Designing a minibinder against a viral histone-like protein

The target, a viral histone-like protein from Parabacteroides, is: MAVRYKLTKINDNITGKEQVKYSVTTVSYGNVNLDMLAEQMADASTFTYGDVKGMIENLTLLISEALKEGNTVTIDGLGTFSVTAQPNRDVEEPSKIRAESIKLKGIGFKPSPKLKDRLSDIEFTRLK

The starting binder, 64 residues long, is: PSEEDEREFERAAREFAEELRRGTATVASSNRLVELALRAGTGRSQQIAIDLQLALLEQAFENR

In silico complex, binder last:
Amino acid sequence: MAVRYKLTKINDNITGKEQVKYSVTTVSYGNVNLDMLAEQMADASTFTYGDVKGMIENLTLLISEALKEGNTVTIDGLGTFSVTAQPNRDVEEPSKIRAESIKLKGIGFKPSPKLKDRLSDIEFTRLK
Amino acid sequence: PSEEDEREFERAAREFAEELRRGTATVASSNRLVELALRAGTGRSQQIAIDLQLALLEQAFENR
Repeated sequence: MAVRYKLTKINDNITGKEQVKYSVTTVSYGNVNLDMLAEQMADASTFTYGDVKGMIENLTLLISEALKEGNTVTIDGLGTFSVTAQPNRDVEEPSKIRAESIKLKGIGFKPSPKLKDRLSDIEFTRLK
Repeated sequence: PSEEDEREFERAAREFAEELRRGTATVASSNRLVELALRAGTGRSQQIAIDLQLALLEQAFENR
């Protein structure tokens, strides 16, 4: 089984020079959710489905709480979660910025090298 | 988060780690550890709980 992809034509004639390019987009077969993962893990272990599902839910809670405490979270074989911040307005003078004017910008995920290595043999196939 | 909550977590974490070494750790003791980590409220306690929970899952695959 391979990852499906499709090609989407990108054409820009505004510059007076036709450049035909294609972007590559993956097309998923579906979504694997927590219930499906817990079932697979239970089948491969001595734990029940309910045990595994509860343990995974616990992990999601622990990750979110650790991030709120100002930490990054690392899971070996998966990656590192982090948060980024932004000001409510442009910063021209650092001494004039207060904590109340800072908000969450986003949540980052940096895949571990081990995860990248596990995917190194991934294959692609064109959708239709 | 209080010093008492952190001490309770640390005791539970040591006990759970010993259970892992003996192969006697359970889902119930894992759930207890998670609850105490959330009460302790420090990133350190929560990372330790994550690591220990993953260790329990790994054992379950090896000891089937």

The site is a largely hydrophobic helical surface on the target, running through M55, L59 and L62. At one end lie M41 and the S45–F47 loop; at the other are E65, A66 and a strand carrying V73 to I75. The binder covers it with two helices. Helix 2 contributes V27, N31, V34 and L38, while helix 3 lays a longer stripe of side chains from Q46 to F61.

All structures and changes in binding described here come from computation, not from laboratory experiments. Each variant is built on, and compared with, the best design so far, called the reference.

1. G41E leaves the prediction essentially unchanged. The glycine, in the binder loop between helices 2 and 3, only grazes target E69, and the glutamate does the same. Two acids might repel, but these appear too loosely associated for it to matter. G41 stays.

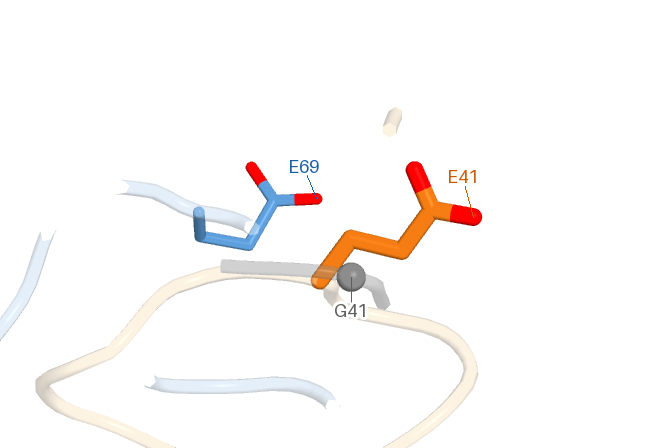
G41E beside target E69, with the old side chain in gray, the new one in orange and target residues in blue, as in all the close-ups. Only one of the repeated predictions is pictured each time, with dashes for its possible hydrogen bonds; a bond that most other predictions lack is treated as absent in the text.

2. A60G is predicted to stabilize the complex. Near the end of helix 3, the alanine rests against target F47; the glycine instead makes a backbone-to-backbone hydrogen bond with target T46. Removing the methyl group probably lets the two main chains approach, which would offset glycine's usual cost in a helix. This variant becomes the reference.

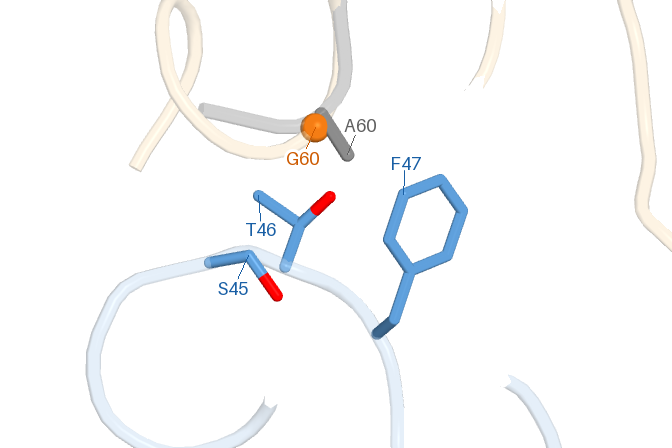
A60G with target S45, T46 and F47.

3. I50D comes out far behind in the prediction. The isoleucine, on helix 3, sits against target L59 and L62, whereas the aspartate variant cannot be placed on the target with any confidence. The likely reason is that a carboxylate among leucines gives up its water without finding a polar partner. I50 is retained.

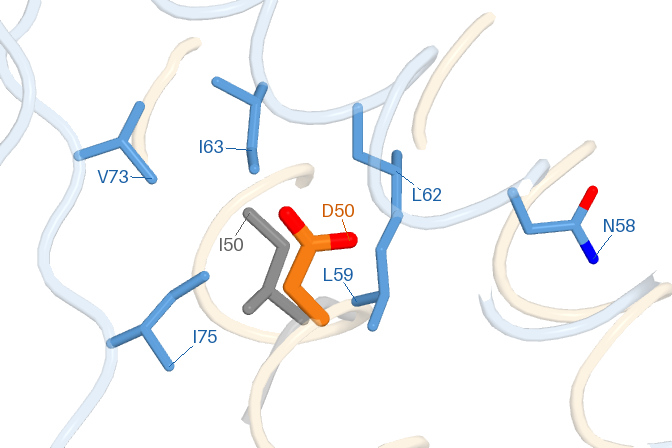
I50D, laid onto the reference's pose, with target N58, L59, L62, I63, V73 and I75.

4. A49F is a much poorer predicted binder. The alanine on helix 3 touches target L62, and with phenylalanine there is again no reliable binding pose. Both residues are hydrophobic, so size is the probable trouble: a ring may not fit where a methyl group does. The reference keeps A49.

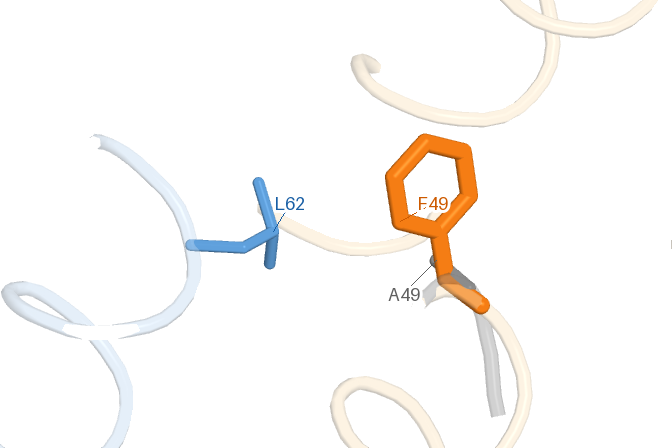
A49F with target L62.

5. V34H is expected to hurt badly. Like the valine, the histidine on helix 2 contacts target N58 and L62. Elsewhere, binder V27 gains target M55, but binder A49 loses target L62 and binder L56 loses target M55. This suggests that the larger, more polar ring disturbs the seating of helix 3. The mutation is discarded.

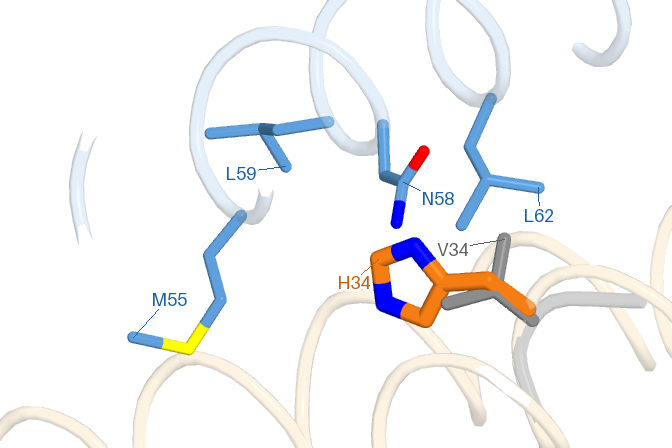
V34H with target M55, N58, L59 and L62.

6. R64K is superior by the score. Both side chains, at the binder's C terminus, lie against target A44 and S45, but the lysine also hydrogen-bonds to the backbone of target D43 and S45. An ammonium group suits exposed carbonyls at the end of a helix, though these bonds need not be the whole explanation. K64 is carried forward.

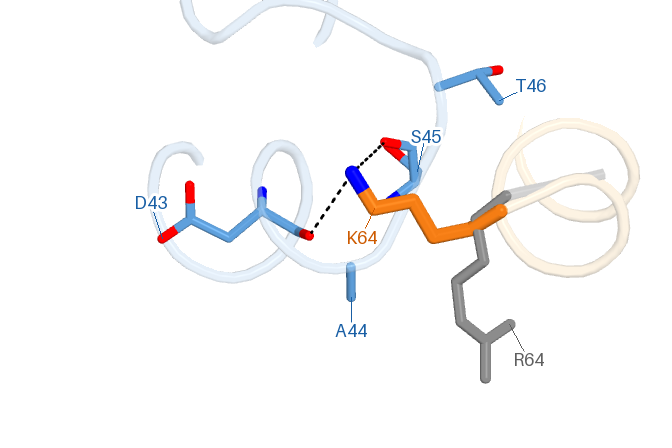
R64K with target D43, A44, S45 and T46.

7. Q46L and Q53T, made together on helix 3, are expected to help. Binder Q46 contacts target L62, E65 and A66, hydrogen-bonding to the A66 backbone; leucine keeps only the packing against E65 and A66. At binder position 53, a hydrogen bond to the backbone of target M55 gives way to threonine packing against target L59. Meanwhile binder L54 gains target L59 and I75, binder V27 gains target M55, and binder L57 loses target M41. Nonpolar packing may suit this surface better than two long amides do, but neither mutation can be credited alone. Both enter the reference.

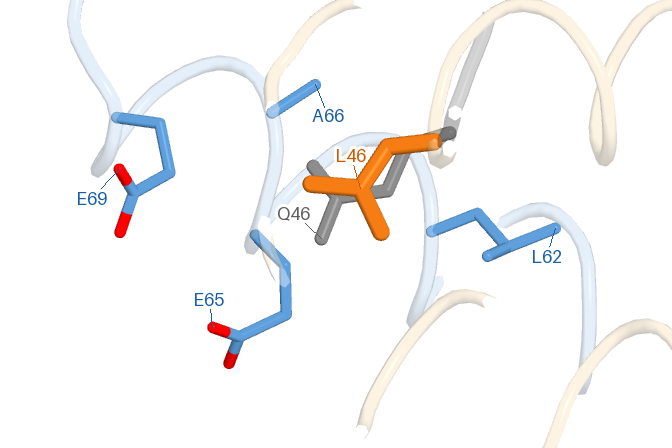
Q46L with target L62, E65, A66 and E69.

8. F61M makes no real difference to the score. At the end of helix 3, methionine covers the same target residues as phenylalanine, namely M41, A44 and S45, and binder L57 regains target M41. A flexible hydrophobic chain seems to serve as well as the ring. F61 remains.

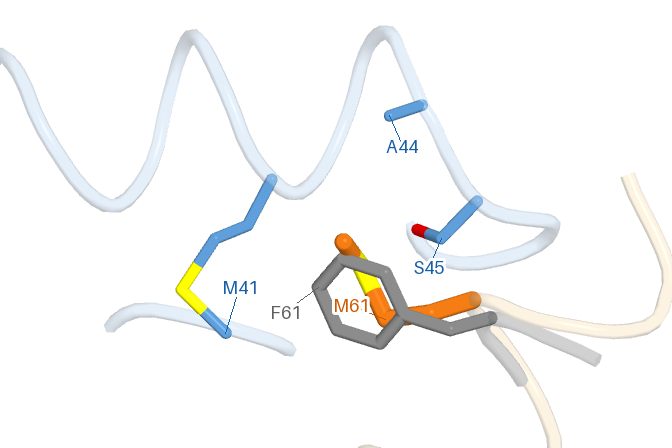
F61M with target M41, A44 and S45.

9. G60Y with F61Y is predicted to destabilize the complex greatly. Binder Y60 lies against target S45 and F47, replacing the glycine's backbone bond to target T46, while Y61 holds none of the phenylalanine's contacts. Binder L57 also loses target F47, and binder K64 its bond to target S45. Bulk at position 60 plausibly pries the helix end away from the target loop, although the added hydroxyl at 61 may share the blame. Neither is kept.

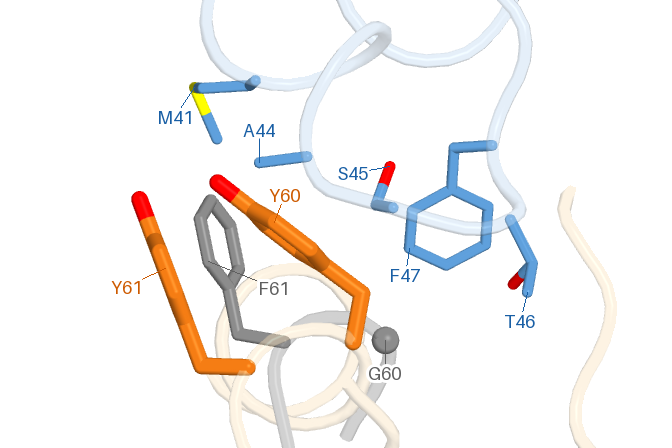
G60Y and F61Y with target M41, A44, S45, T46 and F47.

10. E35R plus F61M comes out level with the reference. Binder position 35, on helix 2, has no persistent target contact with either charge. The methionine behaves as it does alone, covering target M41, A44 and S45 while binder L57 reaches M41. The charge reversal thus appears neutral, and the reference stands.

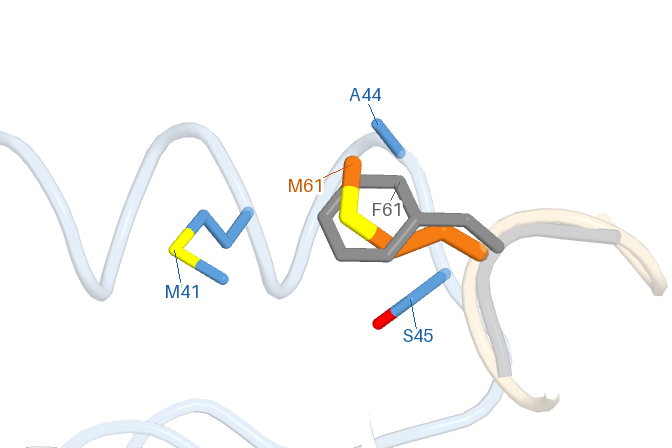
F61M, in the variant that also carries E35R, with target M41, A44 and S45.

11. L36R with F61M is neither a better nor a poorer predicted binder. On helix 2, neither leucine nor arginine at 36 engages the target steadily, which probably explains why so large a chemical change passes unnoticed. The methionine and binder L57 repeat their contacts from the previous variant. Both mutations are dropped.

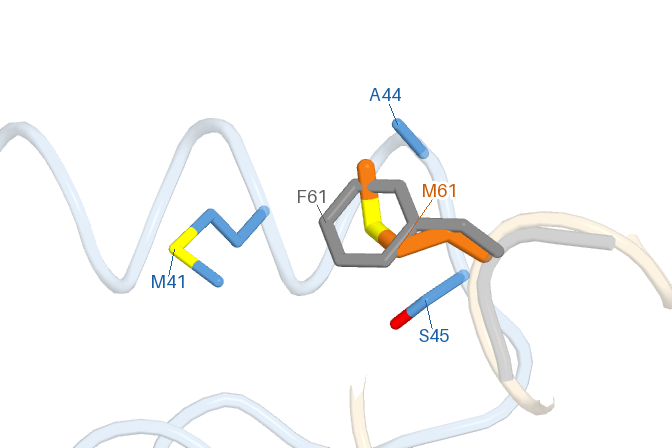
F61M, in the variant that also carries L36R, with target M41, A44 and S45.

12. Binder S45A has no appreciable effect on the prediction. The position lies early in helix 3 and makes no lasting target contact as serine or alanine. Alanine generally favors a helix, but no benefit shows here, so the serine stays.

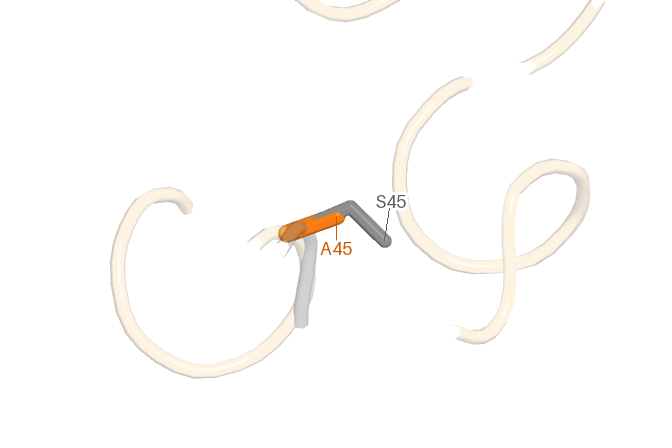
S45A on the binder, with no target residue near enough to be drawn.

13. Q47L and K64D together score about the same as the reference. The glutamine on helix 3 brushes target T72, V73 and T74, whereas leucine settles against target N71. The terminal aspartate gives up the lysine's packing on target A44 and S45 and its backbone bond to S45. Either the two mutations offset each other or those terminal contacts matter less than variant 6 suggests. Neither is adopted.

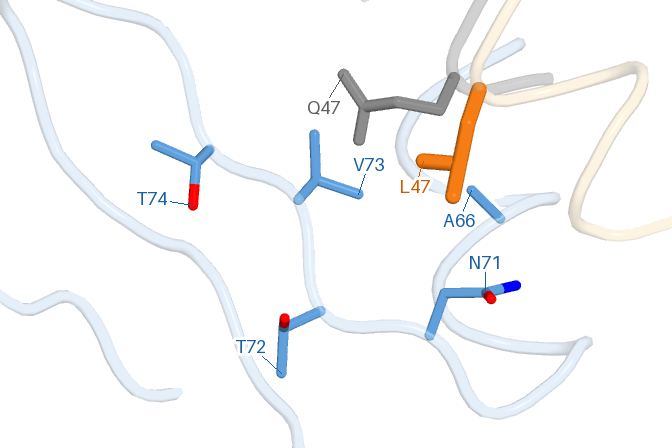
Q47L with target A66, N71, T72, V73 and T74.

14. N31R is expected neither to help nor to hurt. The asparagine on helix 2 hydrogen-bonds to target N58, which the arginine only skims, and binder K64 loses its bond to the backbone of target S45. That both losses are tolerated suggests that neither bond is essential. N31 is kept.

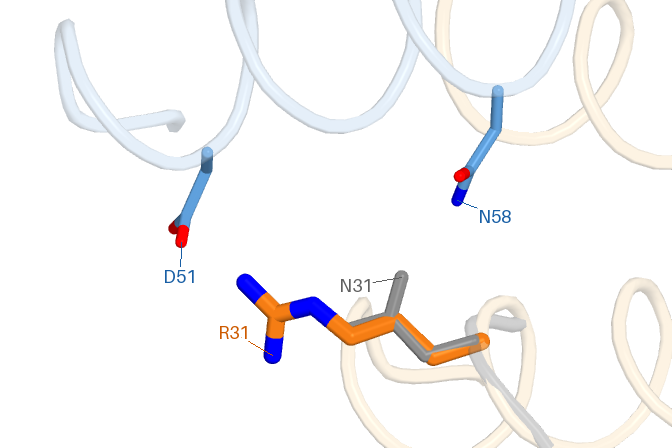
N31R with target D51 and N58.

15. G41S combined with K64N ties with the reference in the prediction. Where the loop glycine hardly reaches target E69, serine hydrogen-bonds to both E65 and E69. The asparagine keeps the lysine's packing on target A44 and S45, but bonds to the backbone of A44 instead of S45. Exposed hydrogen bonds compete with water, which may be why the new ones bring no net gain. The reference is unchanged.

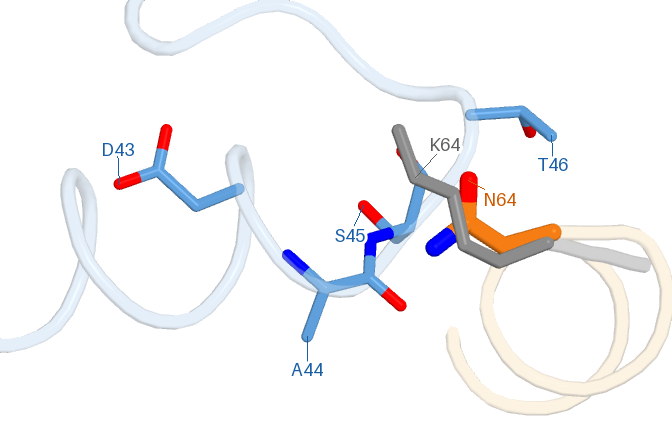
K64N with target D43, A44, S45 and T46.

16. With F61V, predicted binding holds steady. The shorter valine loses target M41 and only just reaches A44 and S45, while binder L57 picks up M41. That neighbor may compensate, or position 61 may simply contribute less than its packing implies. The phenylalanine stays.

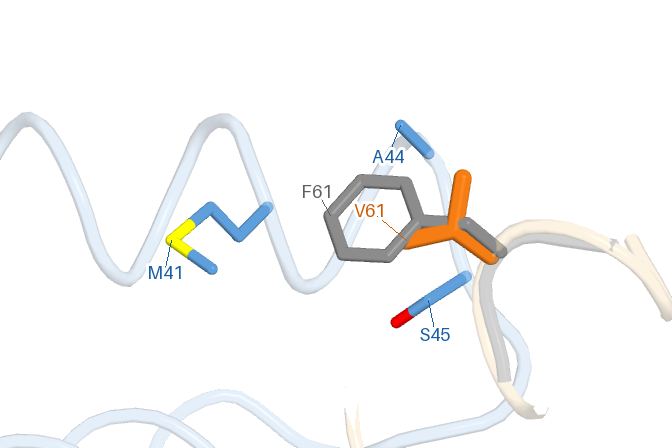
F61V with target M41, A44 and S45.

17. V27Y is on a par with the reference by the score. The valine on helix 2 contacts target F47, D51 and M55; tyrosine keeps D51 and M55 and trades F47 for G54. There seems to be room for a ring here, but no predicted reward for it. V27 is retained.

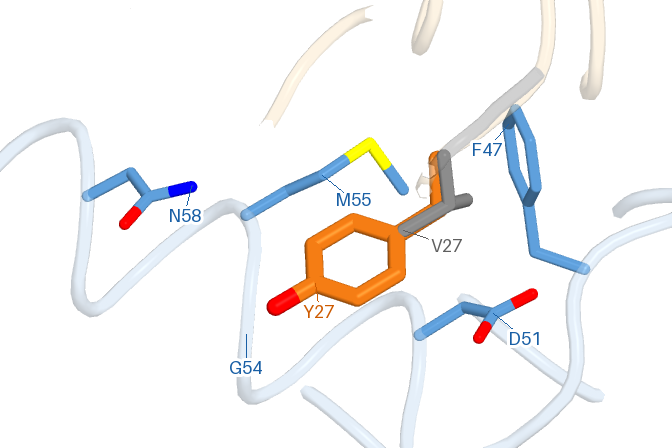
V27Y with target F47, D51, G54, M55 and N58.

The best design is variant 7, which carries Q46L, Q53T, A60G and R64K. It has a confidently modelled interface and is a far better predicted binder than the starting design.

Its sequence is: PSEEDEREFERAAREFAEELRRGTATVASSNRLVELALRAGTGRSLQIAIDLTLALLEQGFENK

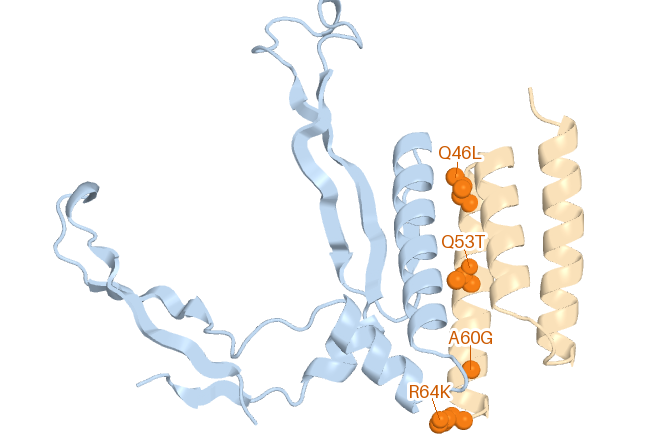
The final complex, with the target in pale blue, the binder in pale orange and the side chains that differ from the start as orange spheres.

For this target, the predictions favor a closely fitted hydrophobic center. Around target L62, the binder does best with compact valine at 34, small alanine at 49 and aliphatic isoleucine at 50. Binder T53 and L54 cover target L59, and L56 and L57 cover target F47 and M55, although those three leucines are never varied. Leucine at binder position 46, against target E65 and A66, is favored as a pair with threonine at 53.

At the target's S45–F47 loop, the predictions favor glycine at binder position 60, apparently for the close backbone approach it allows. Binder position 61 accepts phenylalanine, methionine or valine. Lysine is preferred to arginine at 64, though aspartate and asparagine are tolerated in double mutants. The substitutions tried at binder positions 27, 31, 35, 36, 41, 45 and 47 change little, even when they add hydrogen bonds.

The changes to avoid, by these predictions, are those that put charge or bulk into the tight parts of the interface: an acid at binder position 50, a ring at 34 or 49, and the pair of tyrosines at 60 and 61.